Q: An arginine on a loop, beside a run of strands, marks this site on large ribosomal subunit protein uL30 from an unclassified Acidobacteriota bacterium. The binder is an antibody Fv.

Target sequence: MSAAKKKQKTLTIQQVKSGIGRPEKHKKVLKSLGFTRLNQVRELADAPQIRGQIGKIPHLVVILGEEDAK

Starting design: VH: EVQLVQSGRGLVRPGGSLRLSCAASGFTFSDTIMSWVRQGPGMGLEWVSTILETGNSSYYVDSVKGRFTISRDNSKDTLFLHMTSLRAEDTAVYYCAKKAQNIASPLVFDSWGQGTLVTVSS VL: DIVMTQSPSTLSASVGDRVTITCRASQSIKDDLAWYQQKPGKAPKLLMYKASNLHTGVPSRFSGSGSGTEFTLTISSLQTDDFATYYCQKPSLSSSTFGPGTKVEIK

Modelled complex:
């Protein structure tokens, strides 16, 4: 049984399309989100900076879920 | 060819335990999000659990939290569901399912196992 | 959590009929909706994703539409292979929700 406590929200995101053949600034955004390969899943803090980066490449990265921190 | 081959049927009394397995082939298992979905007799589909590709994170429907544990062995391309404290309402066919990859869609399941019947009865 | 409903619960139709199945979400899910077909004794089979995208290998007589809270699956000319139960799904990492199903039966 867990005690009540404040939890940081997380985003679970996945690279769903390759960065190959894309503009260099899109490849840099993929790298800044920590992606190194297609299909990789990342769990990141839900923060405005992170959502902003995801928004720059909505055709390459999808949000799978928004969860409370574990 | 993608294949998900599940363990055989289980019969267990209330309060009992059972571990289901799902052997994967035809895709890179260690890159793939996996789920269990169940279907009670004459009932619709109910999502049960999801595990991320590394096994570091897992998610459960409320009715099974604390009783069921999803796990994976990426060296053997195998998904598991360990069920404890089983109840009559857990009686269902349990399917393993894989997330579709390389599409900009959230967790849709493009391949399913054949199903494992679990019967919980006195 | 999002509640999914489907209508009708059961539908009787003849080969060649145009069939429409409706799925409703309790709050907007934009276009994030999938459809599955299930025959008795078989695992479900993905038909459509993102409301209107046909999955590979699914016959073109299946089509999907809708956004927000109301979605439809249409079979333009029903075939014998299409008598099955159809489920919509709101995909989610932690709370994926299926509709209750629509059974399409032979008239």
């Amino acid at each position: 049984m867990s005690a009540a406590k404040k939890k940081q929200k997380t985003l679970t995101i996945q690279q769903v399309k390759s960065g190959i053949g894309r503009p260099e600034k899109h490849k840099k955004v993929l790298k800044s989100l920590g992606f190194t390969r297609l299909n990789q899943v990342r769990e990141l803090a839900d923060a405005p900076q992170i959502r902003g980066q995801i928004g720059k490449i909505p055709h390459l990265v999808v949000i799978l879920g928004e969860e409370d921190a574990k | 060819e993608v294949q998900l081959v599940q363990s055989g049927r289980g019969l267990v009394r209330p309060g009992g335990s059972l571990r289901l397995s799902c052997a994967a082939s035809g895709f890179t298992f260690s890159d793939t999000i996996m789920s269990w979905v169940r279907q009670g007799p004459g009932m619709g589909l109910e999502w049960v659990s999801t595990i991320l590709e590394t096994g570091n994170s897992s998610y459960y429907v409320d009715s099974v939290k604390g009783r069921f544990t999803i796990s994976r062995d990426n060296s053997k391309d195998t998904l598991f569901l360990h069920m404890t404290s089983l109840r009559a309402e857990d009686t269902a066919v349990y399917y393993c399912a894989k997330k579709a990859q390389n599409i900009a869609s959230p967790l849709v399941f493009d391949s399913w196992g054949q199903g494992t019947l679990v019967t919980v009865s006195s | 959590d999002i509640v999914m409903t489907q209508s009708p619960s059961t539908l009787s139709a003849s080969v060649g009929d145009r069939v429409t199945i409706t799925c409703r979400a309790s709050q907007s899910i934009k276009d994030d909706l999938a459809w599955y077909q299930q025959k008795p004794g078989k695992a479900p089979k993905l038909l459509m994703y993102k409301a209107s995208n046909l999955h590979t290998g699914v016959p073109s007589r299946f089509s999907g539409s809708g956004s927000g809270t109301e979605f439809t699956l249409t079979i333009s000319s029903l075939q014998t292979d299409d008598f099955a139960t159809y489920y919509c799904q709101k995909p989610s990492l932690s709370s994926s929700t299926f509709g209750p199903g629509t059974k399409v039966e032979i008239k």

How do they meet?

A: Every structure and outcome here is computed, with nothing measured in a lab. Numbering is sequential along each chain; H: and L: mark the antibody's heavy and light chains, and unprefixed residues are the target's. The arginine, Arg37, forms a salt bridge with H:Asp31. CDR-H1 and CDR-H2 cover Val41, CDR-H2 hydrogen-bonds to Glu43, CDR-H3 to Gln14 and Asn39, and L:Leu93 rests on Thr12.

Q: My colleague thinks H:Ala104→Ser, in CDR-H3, binds more poorly than the start. Does it?

A: Yes, in the prediction. Alanine grazes Val16 and Val62, while the serine variant cannot be placed reliably. A hydroxyl may suit those greasy neighbours poorly.

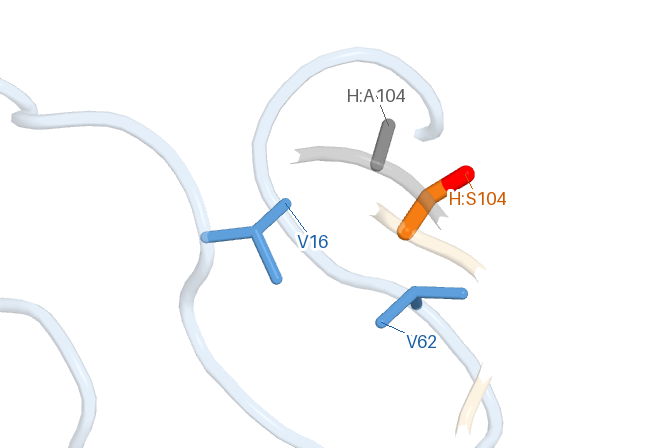
H:Ala104→Ser near Val16 and Val62, on the earlier pose, with the old side chain gray, the new orange and target residues blue. These views use one predicted model apiece and draw its polar contacts as dashes; the text follows the consensus of the predictions, so the two can differ.

Q: With H:Ile33→Leu in CDR-H1 and H:Ser58→Pro in CDR-H2, does the antibody hold on as well?

A: No, it is predicted to hold less well. H:Ile33 sits against Val41 and H:Ser58 skims Lys70. The variant's placement is uncertain, and neither mutation can be singled out.

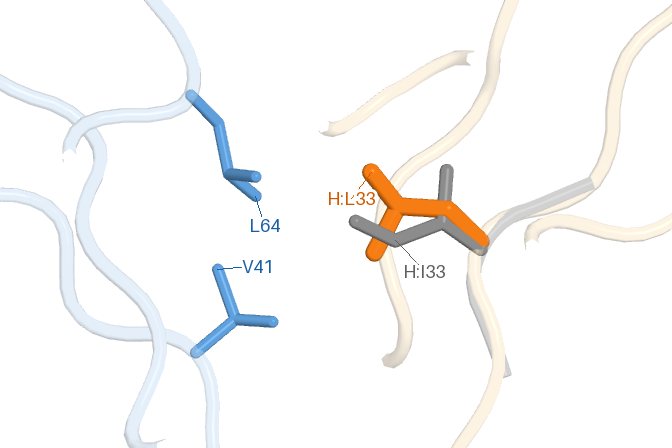
H:Ile33→Leu on the earlier pose, with Val41 and Leu64.

Q: Which binds more tightly, the start or L:Ser94→His in CDR-L3?

A: The start, by prediction. Serine just reaches Glu67. The bulkier histidine yields no dependable pose, so the cause is unclear.

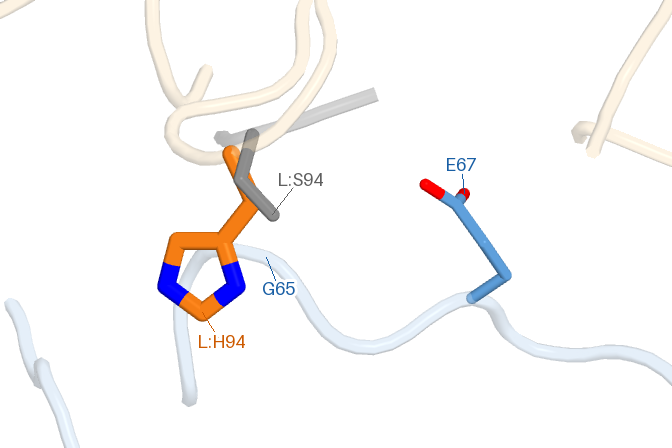
L:Ser94→His with Gly65 and Glu67.

Q: Is my colleague right that L:Leu93→Ile, next door, weakens binding?

A: Yes, predicted binding is far weaker. Leucine leans on Thr12, whereas the isoleucine variant finds no clear position. They are isomers, so shape probably matters.

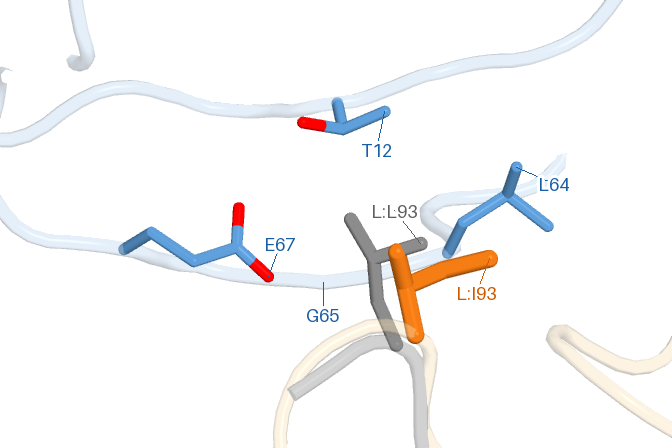
L:Leu93→Ile on the earlier pose, with Thr12, Leu64, Gly65 and Glu67.

Q: Does L:Leu93→Val keep the grip?

A: No, the modelled grip is far poorer, again without a trustworthy pose. Like isoleucine, valine branches close to the backbone, and may fit against Thr12 less easily than leucine.

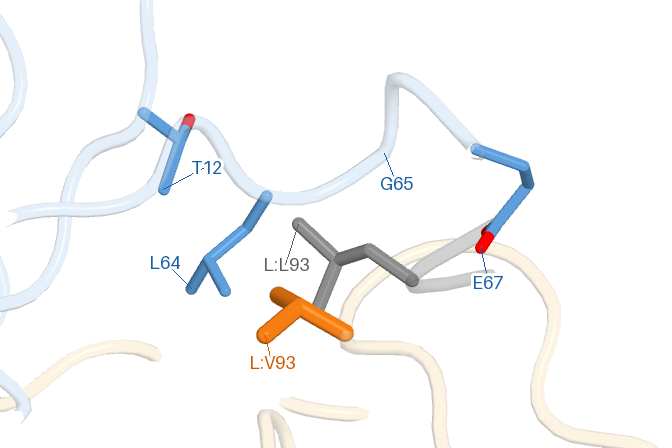
L:Leu93→Val with Thr12, Leu64, Gly65 and Glu67.

Q: Compare H:Ser58→Thr plus L:Ser94→Met with the start. Which is tighter?

A: The start is predicted to be much tighter. The serines only brush Lys70 and Glu67, respectively. Enlarging both leaves the pose unresolved, and the contacts do not say why.

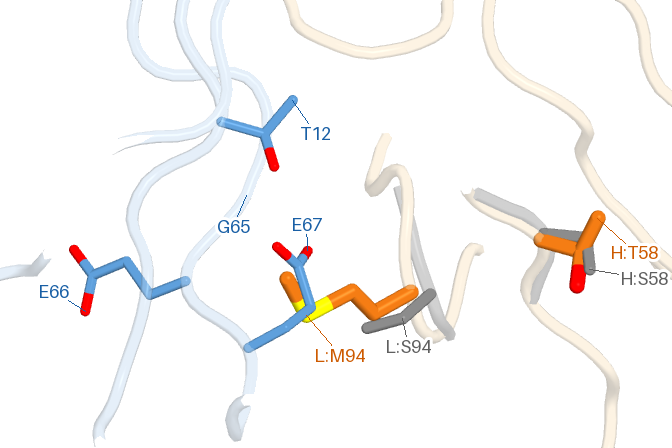
L:Ser94→Met and H:Ser58→Thr on the earlier pose, with Thr12, Gly65, Glu66 and Glu67.

Q: Does H:Glu53→Asp, in CDR-H2, bind more poorly, as my colleague suspects?

A: No, it is predicted to bind more strongly and becomes the best design so far. Both acids lie against Val41. H:Lys99 gains contact with Leu64, while H:Tyr59 loses its hydrogen bond to Glu43. The shorter side chain may let the antibody settle differently while keeping the charge.

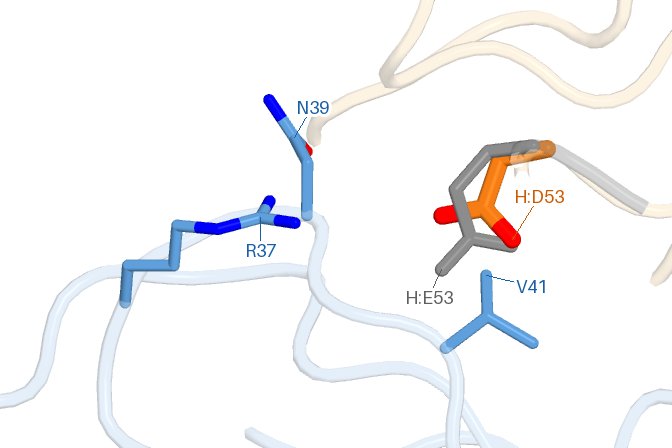
H:Glu53→Asp with Arg37, Asn39 and Val41.

Q: Does that design hold on as well with H:Asp53→Leu and, in CDR-L3, L:Ser92→Asn?

A: No, its computed hold is weaker. Leucine still meets Val41, but the pose shifts, and L:92 trades a light touch on Leu64 for light touches on Glu67 and Asp68. H:Ile33 leaves Val41, H:Gln101 comes off Asn39 and H:Leu107 leaves Leu64. Either mutation could be responsible.

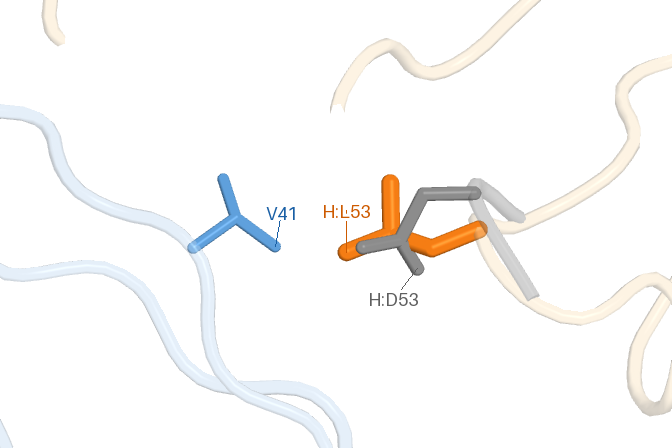
H:Asp53→Leu beside Val41, with the old binder laid onto the new pose.

Q: Which is tighter, H:Ser57→Val in CDR-H2 or the best design so far?

A: The prediction favors the best design so far. Serine hydrogen-bonds to Glu43; valine, lacking a hydroxyl, hardly meets it. H:Leu52 also slips off Thr12 and Glu43, suggesting that the bond steadies this loop.

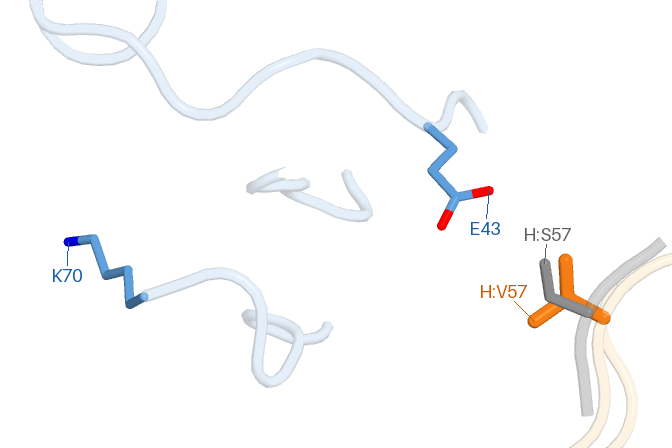
H:Ser57→Val with Glu43 and Lys70.

Q: My colleague expects poorer binding from H:Asn56→Ser in CDR-H2 with L:Ser95→Asn in CDR-L3. Do you agree?

A: No, predicted binding strengthens, and both mutations are carried forward. H:Asn56 only skims Lys70, whereas serine gives the Glu43 carboxylate another hydrogen bond. L:95 has no lasting target contact either way. The new bond is a plausible cause, but no variant separates the two mutations.

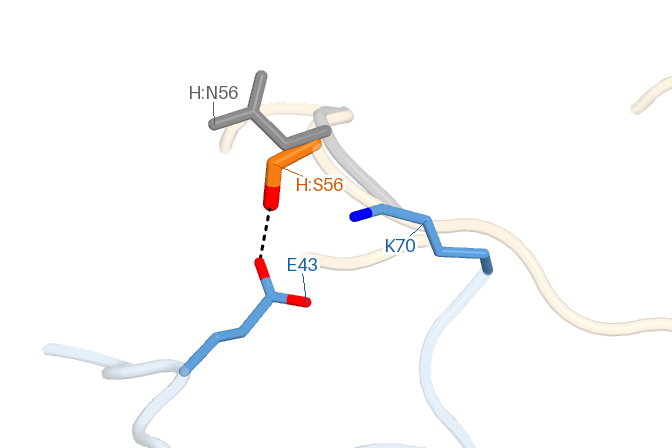
H:Asn56→Ser with Glu43 and Lys70.

Q: Does the hold survive H:Asp53→Asn together with H:Ser105→Pro in CDR-H3?

A: No, it is modelled as far weaker. Asparagine stays on Val41, but the pose moves, and H:105 goes from grazing Val62 and Leu64 to grazing Glu67. H:Pro106 gains Gln14 and Leu64, yet H:Leu52 leaves Val41, H:Tyr59 leaves Glu67 and H:Lys99 loses its bond to Gln14. The lost charge, the stiffer loop or both could be responsible.

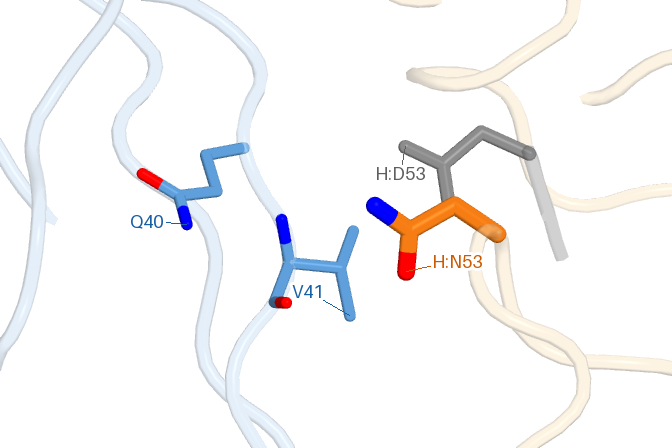
H:Asp53→Asn with Gln40 and Val41.

Q: Set H:Ser105→Tyr against the best design so far. Which binds more tightly?

A: The best design so far, as computed. Tyrosine gives up serine's faint contacts with Val62 and Leu64 and finds no steady replacement. H:Lys99 leaves Leu64 and H:Asn102 loses its backbone hydrogen bond to Lys17, so the ring probably disturbs the loop.

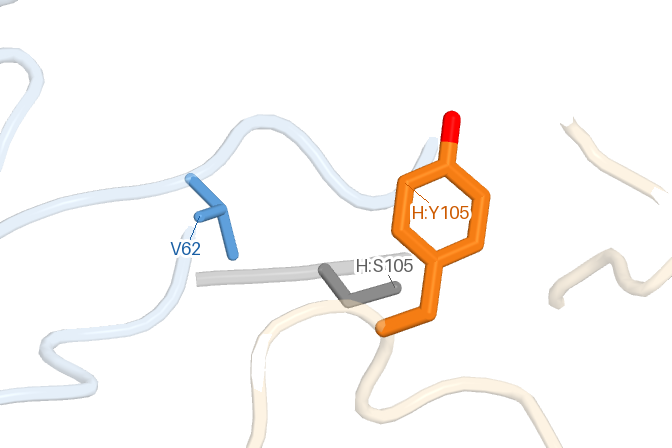
H:Ser105→Tyr with Val62.

Q: Is it true that H:Ile103→Leu with H:Ser105→Pro, both in CDR-H3, binds more poorly?

A: Yes, according to the prediction. H:103 stops brushing Val16 and Lys17, and H:105 stops brushing Val62 and Leu64. H:Pro106 settles on the latter pair, but H:Lys99 loses Gln14 and Leu64, and H:Asn102 loses Lys17. Both variants with this proline break the H:Lys99 bond to Gln14, which implicates it without isolating it.

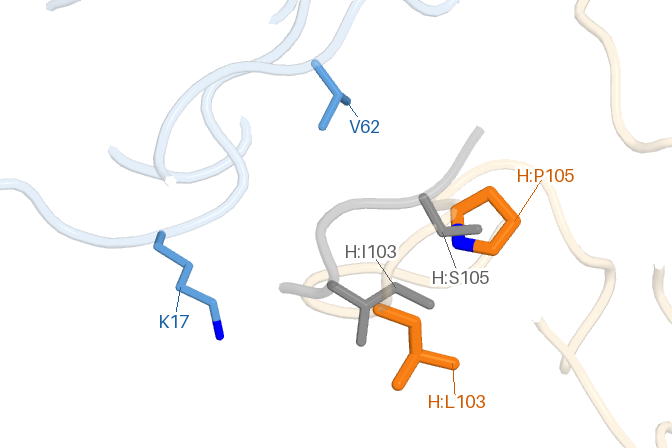
H:Ile103→Leu and H:Ser105→Pro with Lys17 and Val62.

Q: Does L:Leu93→Asn hold on as well as the best design so far?

A: No, the predicted hold is weaker. Leucine now lies against Thr12 and Gly65, with a hydrogen bond between its backbone and Leu64's. Asparagine keeps that bond, contacts Leu64 and bonds to the Gly65 backbone, but gives up Thr12, while H:Leu107 leaves Leu64. The extra bond apparently cannot replace leucine's fit.

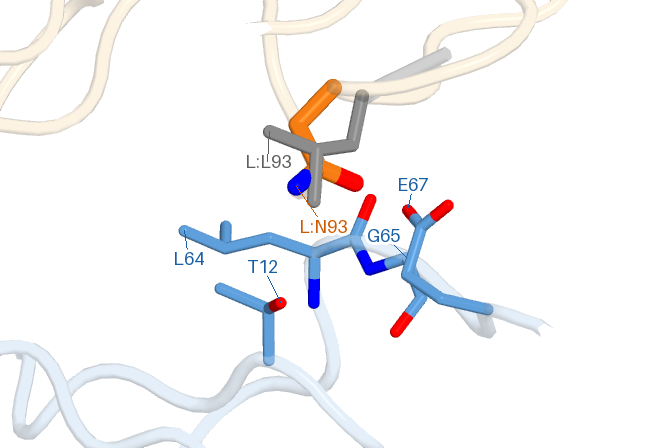
L:Leu93→Asn with Thr12, Leu64, Gly65 and Glu67.

Q: Which binds more tightly, H:Ala104→Leu or the best design so far?

A: The variant is predicted to, and it takes over. Alanine only grazes Val16, His59 and Val62, whereas leucine nestles against Val16 and His59. Its longer nonpolar side chain probably buries surface that alanine can scarcely reach.

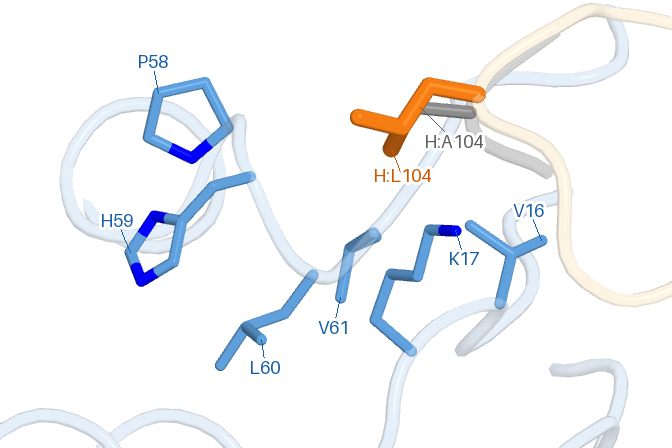
H:Ala104→Leu with Val16, Lys17, Pro58, His59, Leu60 and Val61.

Q: My colleague thinks H:Leu104→Gly binds more poorly. Is that so?

A: Yes, far more poorly in the prediction. Glycine loses His59 and keeps only a trace of contact with Val16, and H:Gln101 loses a hydrogen bond to Gln14. Together with serine, alanine and leucine, this suggests the spot rewards nonpolar bulk.

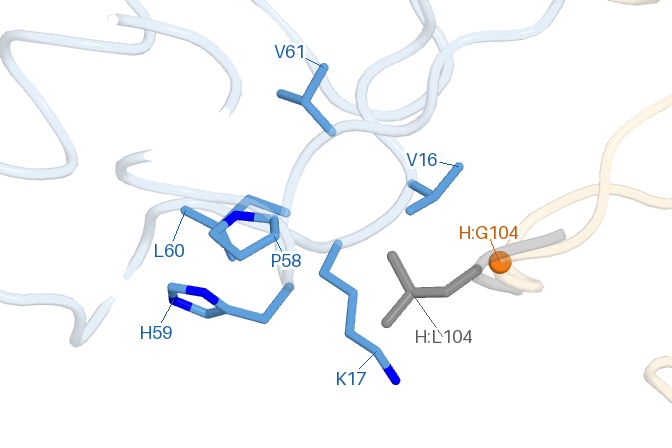
H:Leu104→Gly with Val16, Lys17, Pro58, His59, Leu60 and Val61.

Q: Does L:Leu93→Asp hold on as well?

A: No, its expected hold is far weaker. Leucine's contacts with Thr12, Leu64 and Gly65 give way to an uncertain pose. Aspartate removes nonpolar surface and may bring an unwelcome negative charge near Glu67.

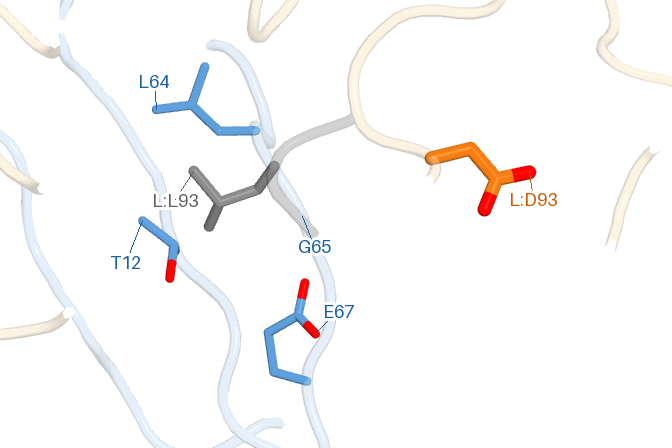
L:Leu93→Asp on the earlier pose, with Thr12, Leu64, Gly65 and Glu67.

Q: Which design is best overall?

A: The one carrying H:Glu53→Asp, H:Asn56→Ser, H:Ala104→Leu and L:Ser95→Asn. It is predicted to bind far better than the start, with a confidently modelled interface.

Final design: VH: EVQLVQSGRGLVRPGGSLRLSCAASGFTFSDTIMSWVRQGPGMGLEWVSTILDTGSSSYYVDSVKGRFTISRDNSKDTLFLHMTSLRAEDTAVYYCAKKAQNILSPLVFDSWGQGTLVTVSS VL: DIVMTQSPSTLSASVGDRVTITCRASQSIKDDLAWYQQKPGKAPKLLMYKASNLHTGVPSRFSGSGSGTEFTLTISSLQTDDFATYYCQKPSLSNSTFGPGTKVEIK

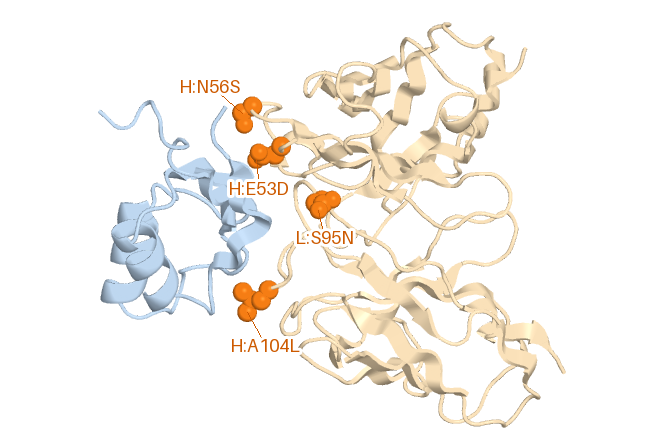
The whole final complex, with the target pale blue, the binder pale orange and side chains that differ from the start as orange spheres.

Q: What does this target want from a binder?

A: The predictions favor leucine at H:104, against Val16 and His59, and at L:93, against Thr12 and Gly65. They favor aspartate over glutamate at H:53, which joins H:Ile33 and H:Leu52 on Val41, and small hydroxyl side chains at H:56 and H:57 for Glu43, though H:Ser56 appears only alongside another mutation.

Polar contacts complete the modelled interface: H:Asp31 with Arg37, H:Lys99 and H:Gln101 with Gln14, H:Asn102 with Lys17 and Asn39, and L:Ser94 with Glu67. Of these positions, only L:94 is varied.

The predictions argue against isoleucine, valine or polar side chains at L:93, glycine or serine at H:104, valine at H:57, and bulk at H:105 or L:94. Proline at H:105 also looks unfavorable, on the evidence of paired mutations only.